The target was the FAD-binding FR-type domain of NADH-cytochrome b5 reductase 1 from Lodderomyces elongisporus: DKFQKFPLISKTQVSHNSAIYRFGLPNPTDTLNLPIGQHISIGTIIDGKEVVRSYTPISLGDQQGHFDLLIKTYENGNISRHVAEKQVGDFVEIRGPKGFFTYT

The starting binder was an antibody Fv: VH: EVQLQESGAELMKPGASVKISCKATGYNIIDFALEWIKQRPGHSLEWIGEIRPKSGKLYYNEKVKGKVTFTADASSNTAYMQLSSLTSEDSAVYYCARSSLYKSYWGQGTTLTVSS VL: DIELTQSPATLSVTPGDSVSLSCRASQSIDEDLHWYQQKSHESPRLLIKYIEMSLSGIPSRFSGSGSGTDFTLSINSVETEDFGVYFCQQSNNKPYTFGGGTKLDIK

Structure prediction before any mutation:
């Protein structure tokens, strides 16, 4: 719906250029409302210009407390490099379909 | 409130040069890319290019190479597009525009008429 | 340059009808497809970015769909204020390009 900020809570390297990025939800029992086959988008501003790319979470739809993205980092990939530069505790702007996640 | 205010309509002779301004209010022009778009009467929109004032990067559509020059002045918070060697093909409305993740901001358009 | 082909060129409808406007790209543009509305004597208004992302203040009757090369703007229950020309635009590769437009006439 709209971009919302989610904290990066862990990063697990799975190859030289790929990692699983885990993003936290406010409460341990929170879940996402993401229908099967749907994706989420990461957005940012680079040199004054917005950049957006879509990803499909690898975590299960009923996963509580977090969601996971597998991202391969490309040398010329704006979003993949943006996320790869984040440290645990940093926020990333993410959106999904309407009703993806509503803060309470 | 973000606004983009363009300079007024221009009536020019072939061969002349003109400079169209786009003054930003509500944000610092250096922080965001600014695009320029042309629309001839009865035609679709045509992307002319963009300026990224912070880095100084400029991107021009190859179709306008050598005809168009973009500049920006941080002190006046104003961007400029200069068109040279005007022909009747340059008669159009010219827009400046800036987008964000949530909104789009467009100038009101500057009508340029090139007439012999 | 990436060519965007819009169809139909003109679409005449009665208020309350639902319509779909097509935009097809000459090569894959991933998700970098955006939709504008332009009413007579006005600047273009961005409706939807990145295929489906509606901008703030855009009525919910507008929605976008598609992927790769084939994209659709849907208007559910057209209202008289929707009259105008609709353009798709790609930002996948420079120069950015616009489609030729679809004129939506209210019958």
């Amino acid at each position: 719906d709209k971009f919302q900020k989610f904290p990066l809570i862990s990063k697990t390297q799975v190859s030289h250029n790929s990692a699983i990025y885990r993003f936290g939800l406010p409460n341990p029992t929170d879940t996402l409302n993401l229908p099967i086959g749907q994706h989420i988008s990461i957005g940012t501003i680079i040199d004054g210009k917005e950049v957006v790319r879509s990803y499909t979470p690898i975590s299960l739809g009923d996963q509580q407390g977090h969601f996971d993205l597998l991202i391969k980092t490309y040398e010329n990939g704006n979003i993949s490099r943006h996320v790869a530069e984040k440290q645990v505790g940093d926020f990333v702007e993410i959106r999904g379909p309407k009703g993806f996640f509503t803060y309470t | 409130e973000v606004q983009l205010q363009e300079s007024g309509a221009e009536l020019m002779k072939p061969g002349a040069s003109v400079k169209i301004s786009c003054k930003a209010t509500g944000y610092n022009i250096i922080d965001f890319a600014l695009e320029w778009i042309k629309q001839r009467p009865g035609h679709s929109l045509e992307w002319i290019g963009e300026i990224r004032p912070k880095s100084g990067k400029l991107y021009y559509n190859e179709k306008v190479k050598g005809k168009v020059t973009f500049t920006a002045d941080a002190s006046s918070n104003t961007a400029y597009m200069q068109l040279s060697s005007l022909t009747s093909e340059d008669s159009a409305v010219y827009y400046c525009a800036r987008s964000s993740l949530y909104k789009s901001y467009w100038g009101q358009g500057t009508t340029l008429t090139v007439s012999s | 340059d990436i060519e965007l082909t819009q169809s139909p060129a003109t679409l005449s409808v009665t208020p309350g009808d639902s319509v779909s406007l097509s935009c097809r790209a000459s090569q894959s543009i991933d998700e970098d497809l955006h939709w504008y509305q332009q009413k007579s004597h006005e600047s273009p208004r961005l409706l939807i970015k990145y295929i489906e992302m509606s901008l703030s203040g855009i009525p919910s009757r507008f929605s976008g769909s598609g992927s790769g090369t084939d994209f659709t703007l849907s208007i559910n229950s057209v209202e008289t204020e929707d009259f105008g020309v609709y353009f798709c635009q790609q930002s996948n590769n420079k120069p950015y390009t616009f489609g030729g437009g679809t004129k939506l006439d209210i019958k």

Antibody residues are labelled HC (heavy chain) or LC (light chain), unlabelled residues are the target's, and numbering is sequential along each chain. However reasonable they look, the structures and binding effects described here were computed, not measured.

The site comprised a loop at Asp47 and Gly48, the strand from Lys49 to Ser54, and neighbouring Phe3 and Arg95. The heavy chain gripped the loop and paired HC Glu35 and HC Glu50 with Lys49, while CDR-H3 rested against Phe3. The light chain followed the strand, with LC Lys49 opposite the target's Glu50, LC Tyr50 against Val52 and LC Asp32 facing Arg53. Each mutant was made from, and compared with, the current lead, initially this Fv.

The first mutant combined HC E35Y, HC L101K and LC M53E. HC Glu35 had formed a salt bridge with Lys49, HC Leu101 had lain against Phe3 and Glu50, and LC Met53 against Phe3 and Arg95. Predicted affinity fell sharply, and no reliable binding pose emerged. Removing an ion pair and surrounding a phenyl ring with charges were both plausible causes.

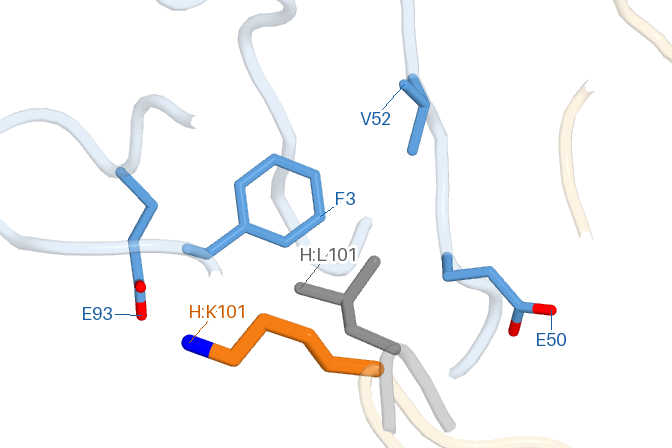
HC L101K, overlaid on the earlier pose, is shown with the old side chain gray, the new one orange, and target Phe3, Glu50, Val52 and Glu93 blue. Here and below, any dashes link polar atoms that lie close in one sampled model; only those that persist from model to model count as bonds in the text.

HC F32Y added a hydroxyl to a CDR-H1 ring that only grazed Gly48. Predicted affinity was far lower. The antibody could not be placed with confidence, a result that so marginal a contact did not explain.

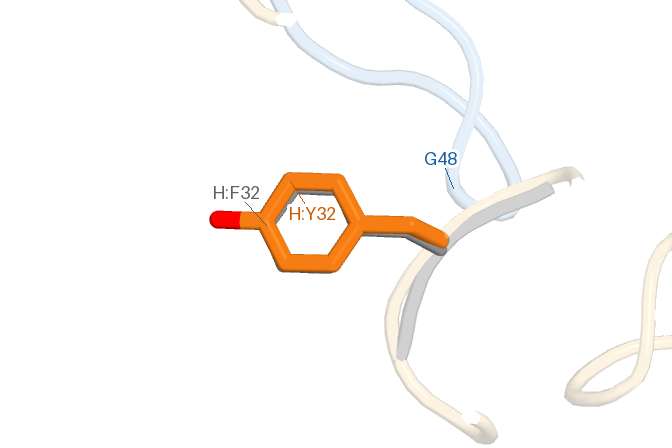
HC F32Y is overlaid on the earlier pose beside target Gly48.

LC D32E lengthened the CDR-L1 acid that formed a salt bridge with Arg53. The mutation was predicted to destabilize the complex. The glutamate lost the bridge and merely brushed Val52, suggesting that the extra methylene carried the charge out of position.

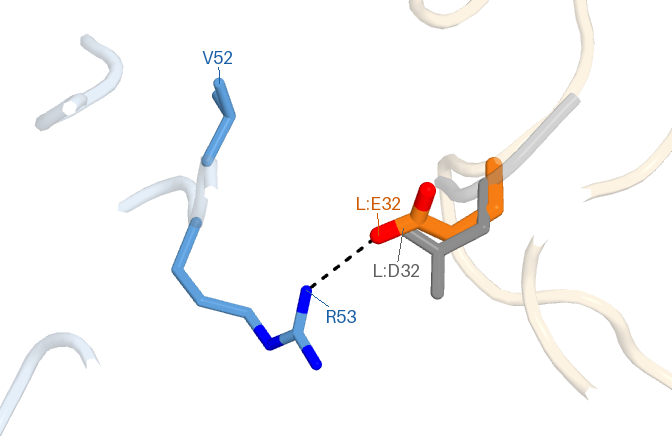
LC D32E is shown with target Val52 and Arg53.

HC R52K replaced a CDR-H2 arginine that lay against Asp47 and Lys49. Predicted affinity fell. The lysine kept only the contact with Asp47, and HC Ala33 also lost its packing against Lys49. The broad, flat guanidinium group probably filled this space better than an amine of equal charge.

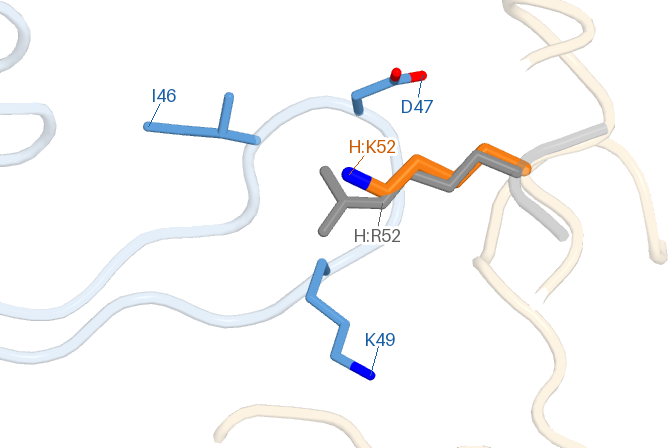
HC R52K appears beside target Ile46, Asp47 and Lys49.

HC S99V altered a CDR-H3 serine in faint contact with the target's Glu50. Predicted affinity was essentially unchanged, and the serine was retained. Valine found no lasting contact, although HC Glu50 gained packing against Lys49; position 99 apparently contributed little at this stage.

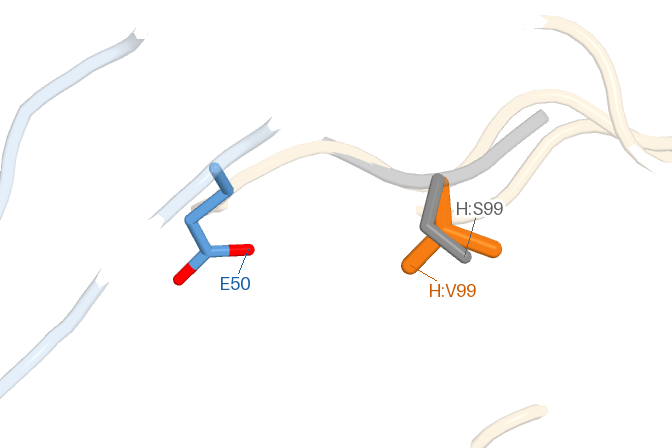
HC S99V is shown near target Glu50.

HC R52S, HC S55L and HC Y102I came together. HC Arg52 had rested on Asp47 and Lys49, HC Ser55 had hydrogen-bonded to Asp47, and HC Tyr102 had leaned on Phe3. Predicted affinity fell steeply, leaving no dependable pose. Depriving Asp47 of polar neighbours may have been costly, but the mutations' effects could not be separated.

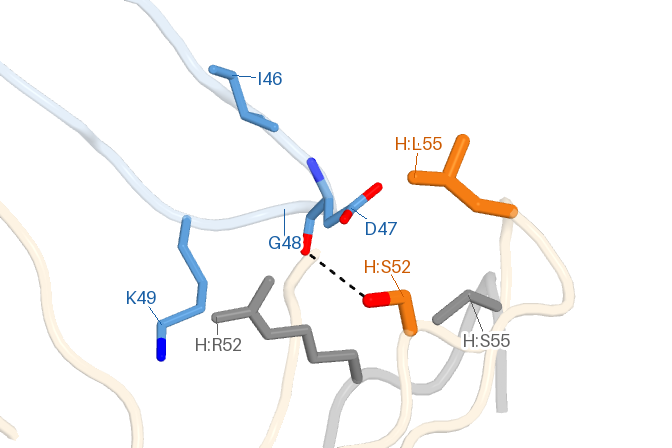
HC R52S and HC S55L are shown with target Ile46 through Lys49.

Another mutant carried HC A33T, HC S55Q and HC K57H. HC Ala33 had shared a backbone hydrogen bond with Gly48 and touched Lys49, while HC Ser55 bonded to Asp47 and HC Lys57 just reached it. The set was predicted to destabilize the complex greatly. No trustworthy pose was found; larger side chains at HC positions 33 and 55 might have crowded the loop.

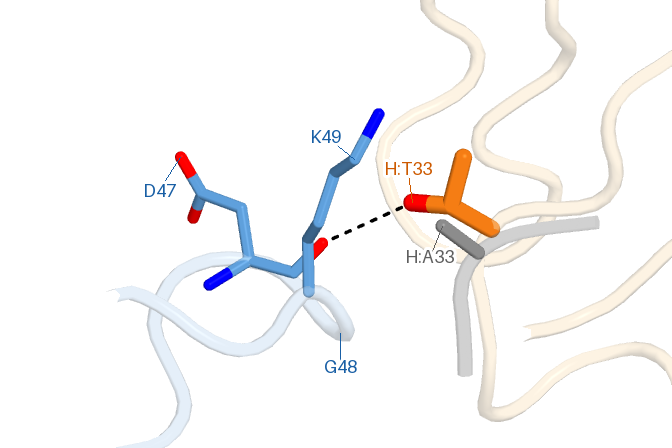
HC A33T appears with target Asp47, Gly48 and Lys49.

HC K57E reversed the charge of the lysine at the fringe of Asp47. Predicted affinity was much lower, and the binding mode became uncertain. Charges act beyond contact distance, so repulsion between the new carboxylate and Asp47 was a likely cause.

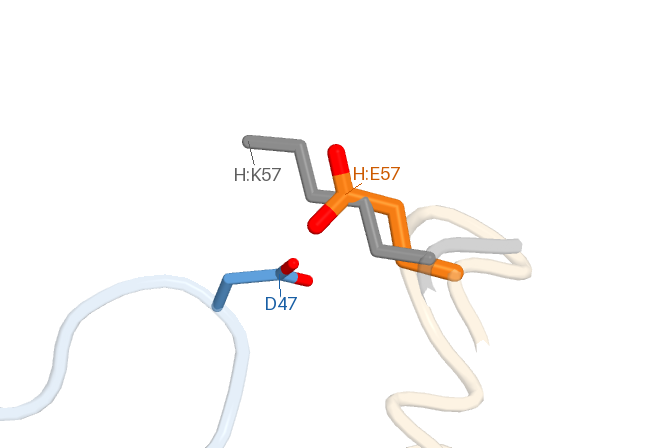
HC K57E is shown beside target Asp47.

HC Y102N put a small amide in place of the CDR-H3 ring that rested on Phe3. Predicted affinity rose, and this mutant became the current lead. The asparagine still packed against Phe3 but also hydrogen-bonded to its backbone. Elsewhere, HC Ser99 gained a hydrogen bond to Glu50 and LC Glu52 a salt bridge with Arg95. The compact polar residue seemed to let both chains settle more favourably.

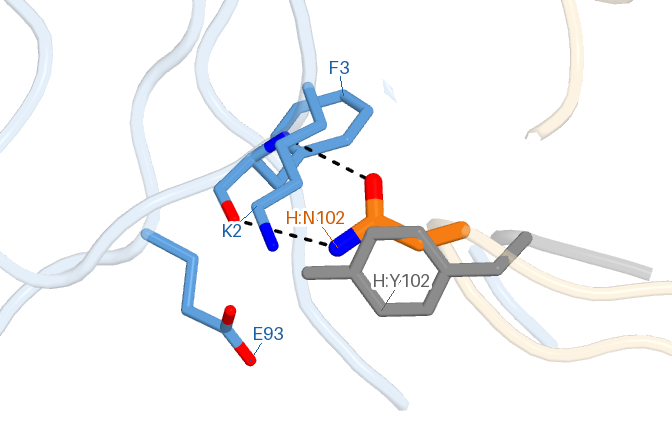
HC Y102N is shown with target Lys2, Phe3 and Glu93.

HC E50Y exchanged a CDR-H2 glutamate, salt-bridged to Lys49, for an aromatic residue. A large fall in predicted affinity followed. The tyrosine made no stable contact, and the target's Glu50 lost hydrogen bonds from HC Ser99, LC Tyr50 and the HC Leu101 backbone. New contacts, including a salt bridge from HC Arg52 to Asp47, did not compensate. Holding Lys49 probably helped align its neighbour in the strand.

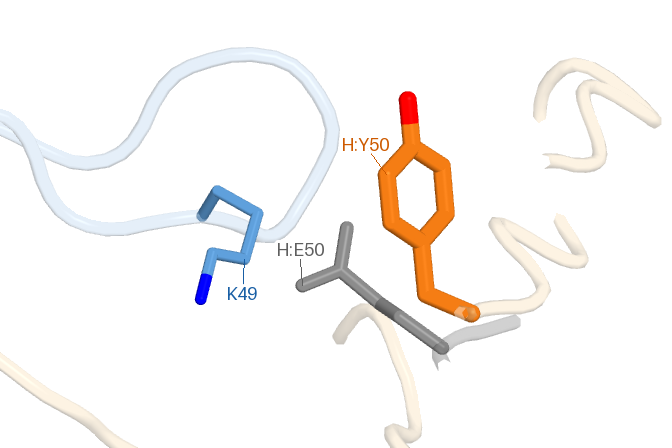
HC E50Y appears next to target Lys49.

HC S100D, HC K103H and LC I29V were introduced together. HC Ser100 had skimmed Ile45 and Glu50, and the others had no persistent target contact. The combination was predicted to stabilize the complex, and all three mutations passed into the current lead. The new residues touched nothing more than the old, and the HC Leu101 backbone lost its hydrogen bond to Glu50. The contacts thus neither explained the gain nor singled out its source.

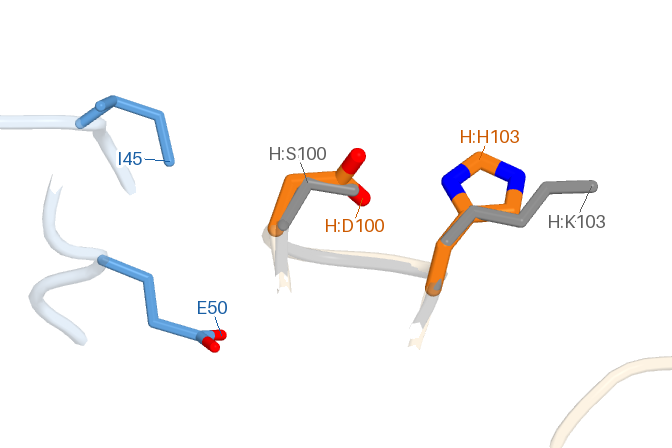
HC S100D and HC K103H are shown with target Ile45 and Glu50.

The next mutant joined HC I30L, HC F32Y and HC N102L. HC Ile30 had made no regular contact, HC Phe32 had grazed Ile45 and Gly48, and HC Asn102 had held Phe3. Predicted affinity fell markedly. HC Leu102 lay against Lys2 instead, while the CDR-H1 contacts stayed as they were. Despite some light-chain gains, HC Leu101 lost its packing with Glu93 and LC Tyr50 with Phe3. The leucine side chain, unable to hydrogen-bond to the Phe3 backbone, was a suspect, though it was not tested alone.

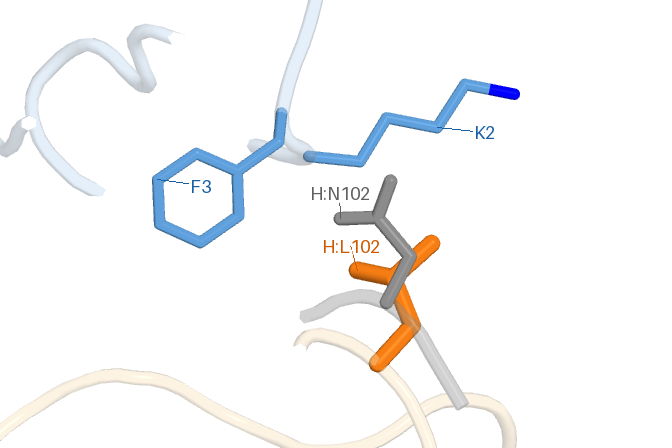
HC N102L is shown beside target Lys2 and Phe3.

HC R52Q, HC D100N and LC Y96L replaced the arginine lying on Asp47 and Lys49, the aspartate skirting Ile45 and Glu50, and a CDR-L3 tyrosine packed against Lys49. Predicted affinity was far lower. HC Gln52 scarcely reached Asp47, LC Leu96 only brushed Lys49, and HC Ser55 lost its bond to Asp47; HC Asn100 kept the same faint contacts. A looser enclosure of Asp47 and Lys49 probably outweighed new light-chain hydrogen bonds to His39 and Arg95.

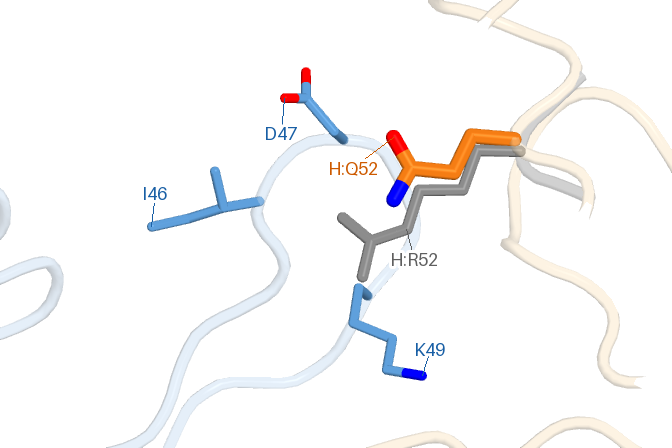
HC R52Q appears with target Ile46, Asp47 and Lys49.

HC A33Q was combined with HC L101V and LC E31N. HC Ala33 had engaged Gly48 and Lys49, HC Leu101 had covered Phe3, Gly43 and Glu93, and LC Glu31 had packed against and hydrogen-bonded to Ser54. These mutations were predicted to destabilize the complex severely. Locally much survived: HC Gln33 kept the alanine's contacts, HC Val101 traded Glu93 for Thr44, and LC Asn31 still bonded to Ser54. However, Lys49 lost its salt bridges to HC Glu35 and HC Glu50, while gaining a hydrogen bond from LC Tyr96. The bulkier glutamine may have displaced that lysine, although no mutant isolated it.

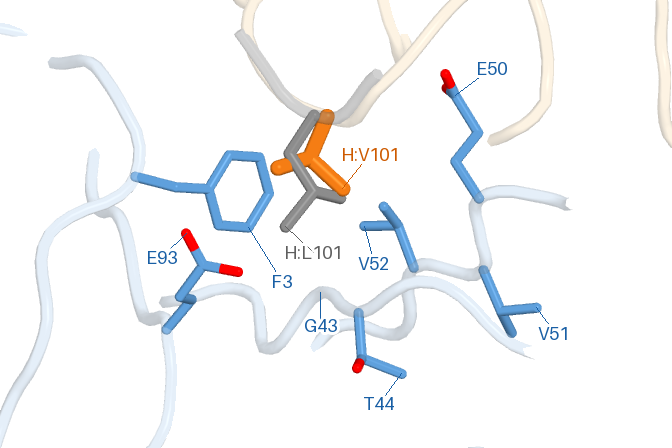
HC L101V is shown among target residues including Phe3, Gly43, Thr44 and Glu93.

HC N102W placed an indole where asparagine had touched Phe3 and bonded to its backbone. Predicted affinity fell a long way. The tryptophan lay against Glu93 instead, and HC Ser99 lost its bond to Glu50. Together with the tyrosine and leucine results, this suggested that a small hydrogen-bonding group suited the position better than hydrophobic bulk.

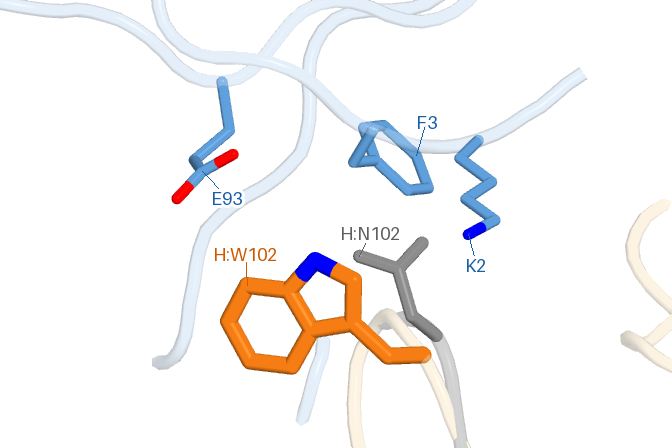
HC N102W is shown with target Lys2, Phe3 and Glu93.

LC N92H changed a CDR-L3 residue with no sustained target contact. Predicted affinity held about level, and the current lead stood. Histidine likewise found no partner, which probably explained the indifference, though LC Met53 gained a contact with Lys2.

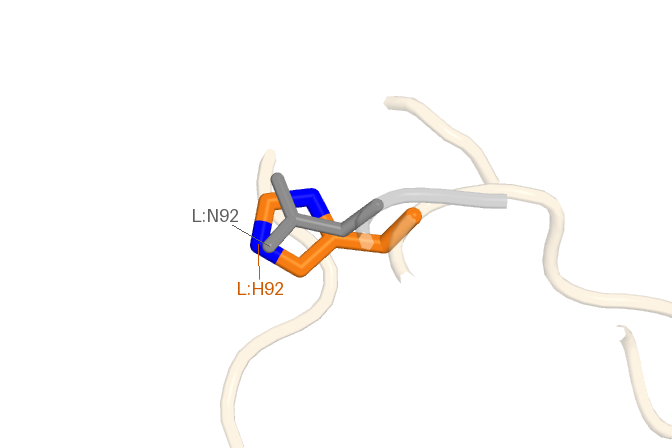
LC N92H is shown with no target residue near enough to draw.

HC F32Y was tried alone on the current lead, where the phenylalanine lightly touched Ile45 and Gly48. Predicted affinity hardly moved, and the mutation was not kept. Tyrosine made the same glancing contacts. Its heavy penalty in the starting Fv therefore seemed to depend on the surrounding sequence, for reasons the contacts did not reveal.

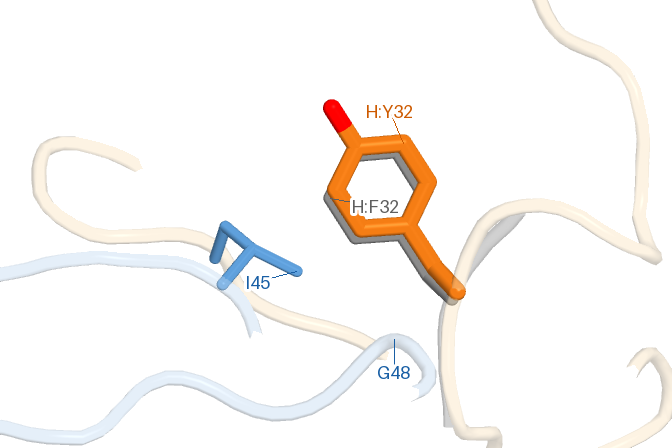
HC F32Y appears beside target Ile45 and Gly48.

HC I30L, also made alone, swapped isomers at a CDR-H1 position lacking any firm target contact. It was predicted to leave the complex about as stable as before and was not adopted. Leucine stayed unengaged, while LC Met53 picked up Lys2. With HC I30L and HC F32Y each neutral, HC N102L became the likeliest cause of the loss when the three were combined.

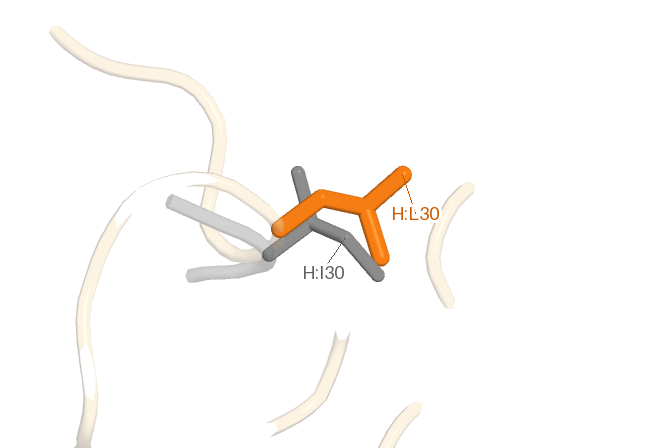
HC I30L is shown with no target residue within drawing range.

The best design overall carried HC S100D, HC Y102N, HC K103H and LC I29V, and its predicted affinity was far higher than that of the starting Fv. Its interface was modelled with confidence, and its sequence was: VH: EVQLQESGAELMKPGASVKISCKATGYNIIDFALEWIKQRPGHSLEWIGEIRPKSGKLYYNEKVKGKVTFTADASSNTAYMQLSSLTSEDSAVYYCARSDLNHSYWGQGTTLTVSS VL: DIELTQSPATLSVTPGDSVSLSCRASQSVDEDLHWYQQKSHESPRLLIKYIEMSLSGIPSRFSGSGSGTDFTLSINSVETEDFGVYFCQQSNNKPYTFGGGTKLDIK

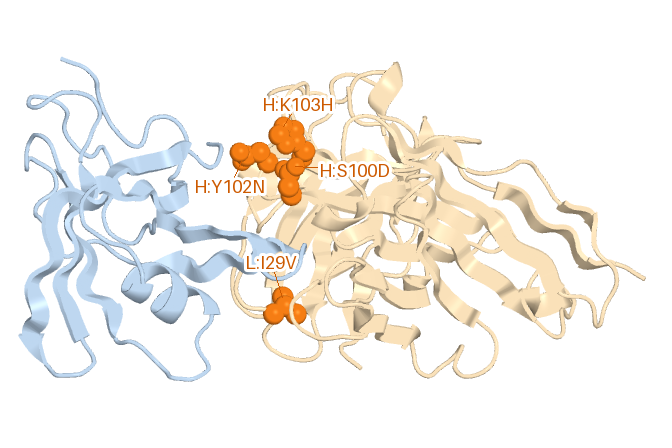
The final complex is shown with the target pale blue, the binder pale orange and the side chains that differ from the start as orange spheres.

Taken together, the predictions favoured a binder that met Lys49 with the acids HC Glu35 and HC Glu50 and enclosed it with HC Arg52, LC Tyr96 and a small HC Ala33, whose backbone bonded to Gly48. Around Asp47 they favoured polar or basic neighbours, namely HC Arg52, HC Ser55 and HC Lys57. Phe3 was best served by nonpolar packing from HC Leu101, LC Tyr50 and LC Met53, with a compact amide at HC position 102 reaching its backbone. HC Ser99, LC Lys49 and LC Tyr50 partnered the target's Glu50, while LC Glu52 paired with Arg95 and LC Glu31 with Ser54.

The predictions argued against removing the acids around Lys49, putting negative charge near Asp47, or placing a large hydrophobic residue at HC position 102. Less certainly, since the evidence came from combined mutations, they disfavoured bulk at HC position 33 and charges against Phe3. Even the charge-preserving HC R52K and LC D32E lowered predicted affinity, so this site appeared to ask for matching shape and reach as well as complementary charge.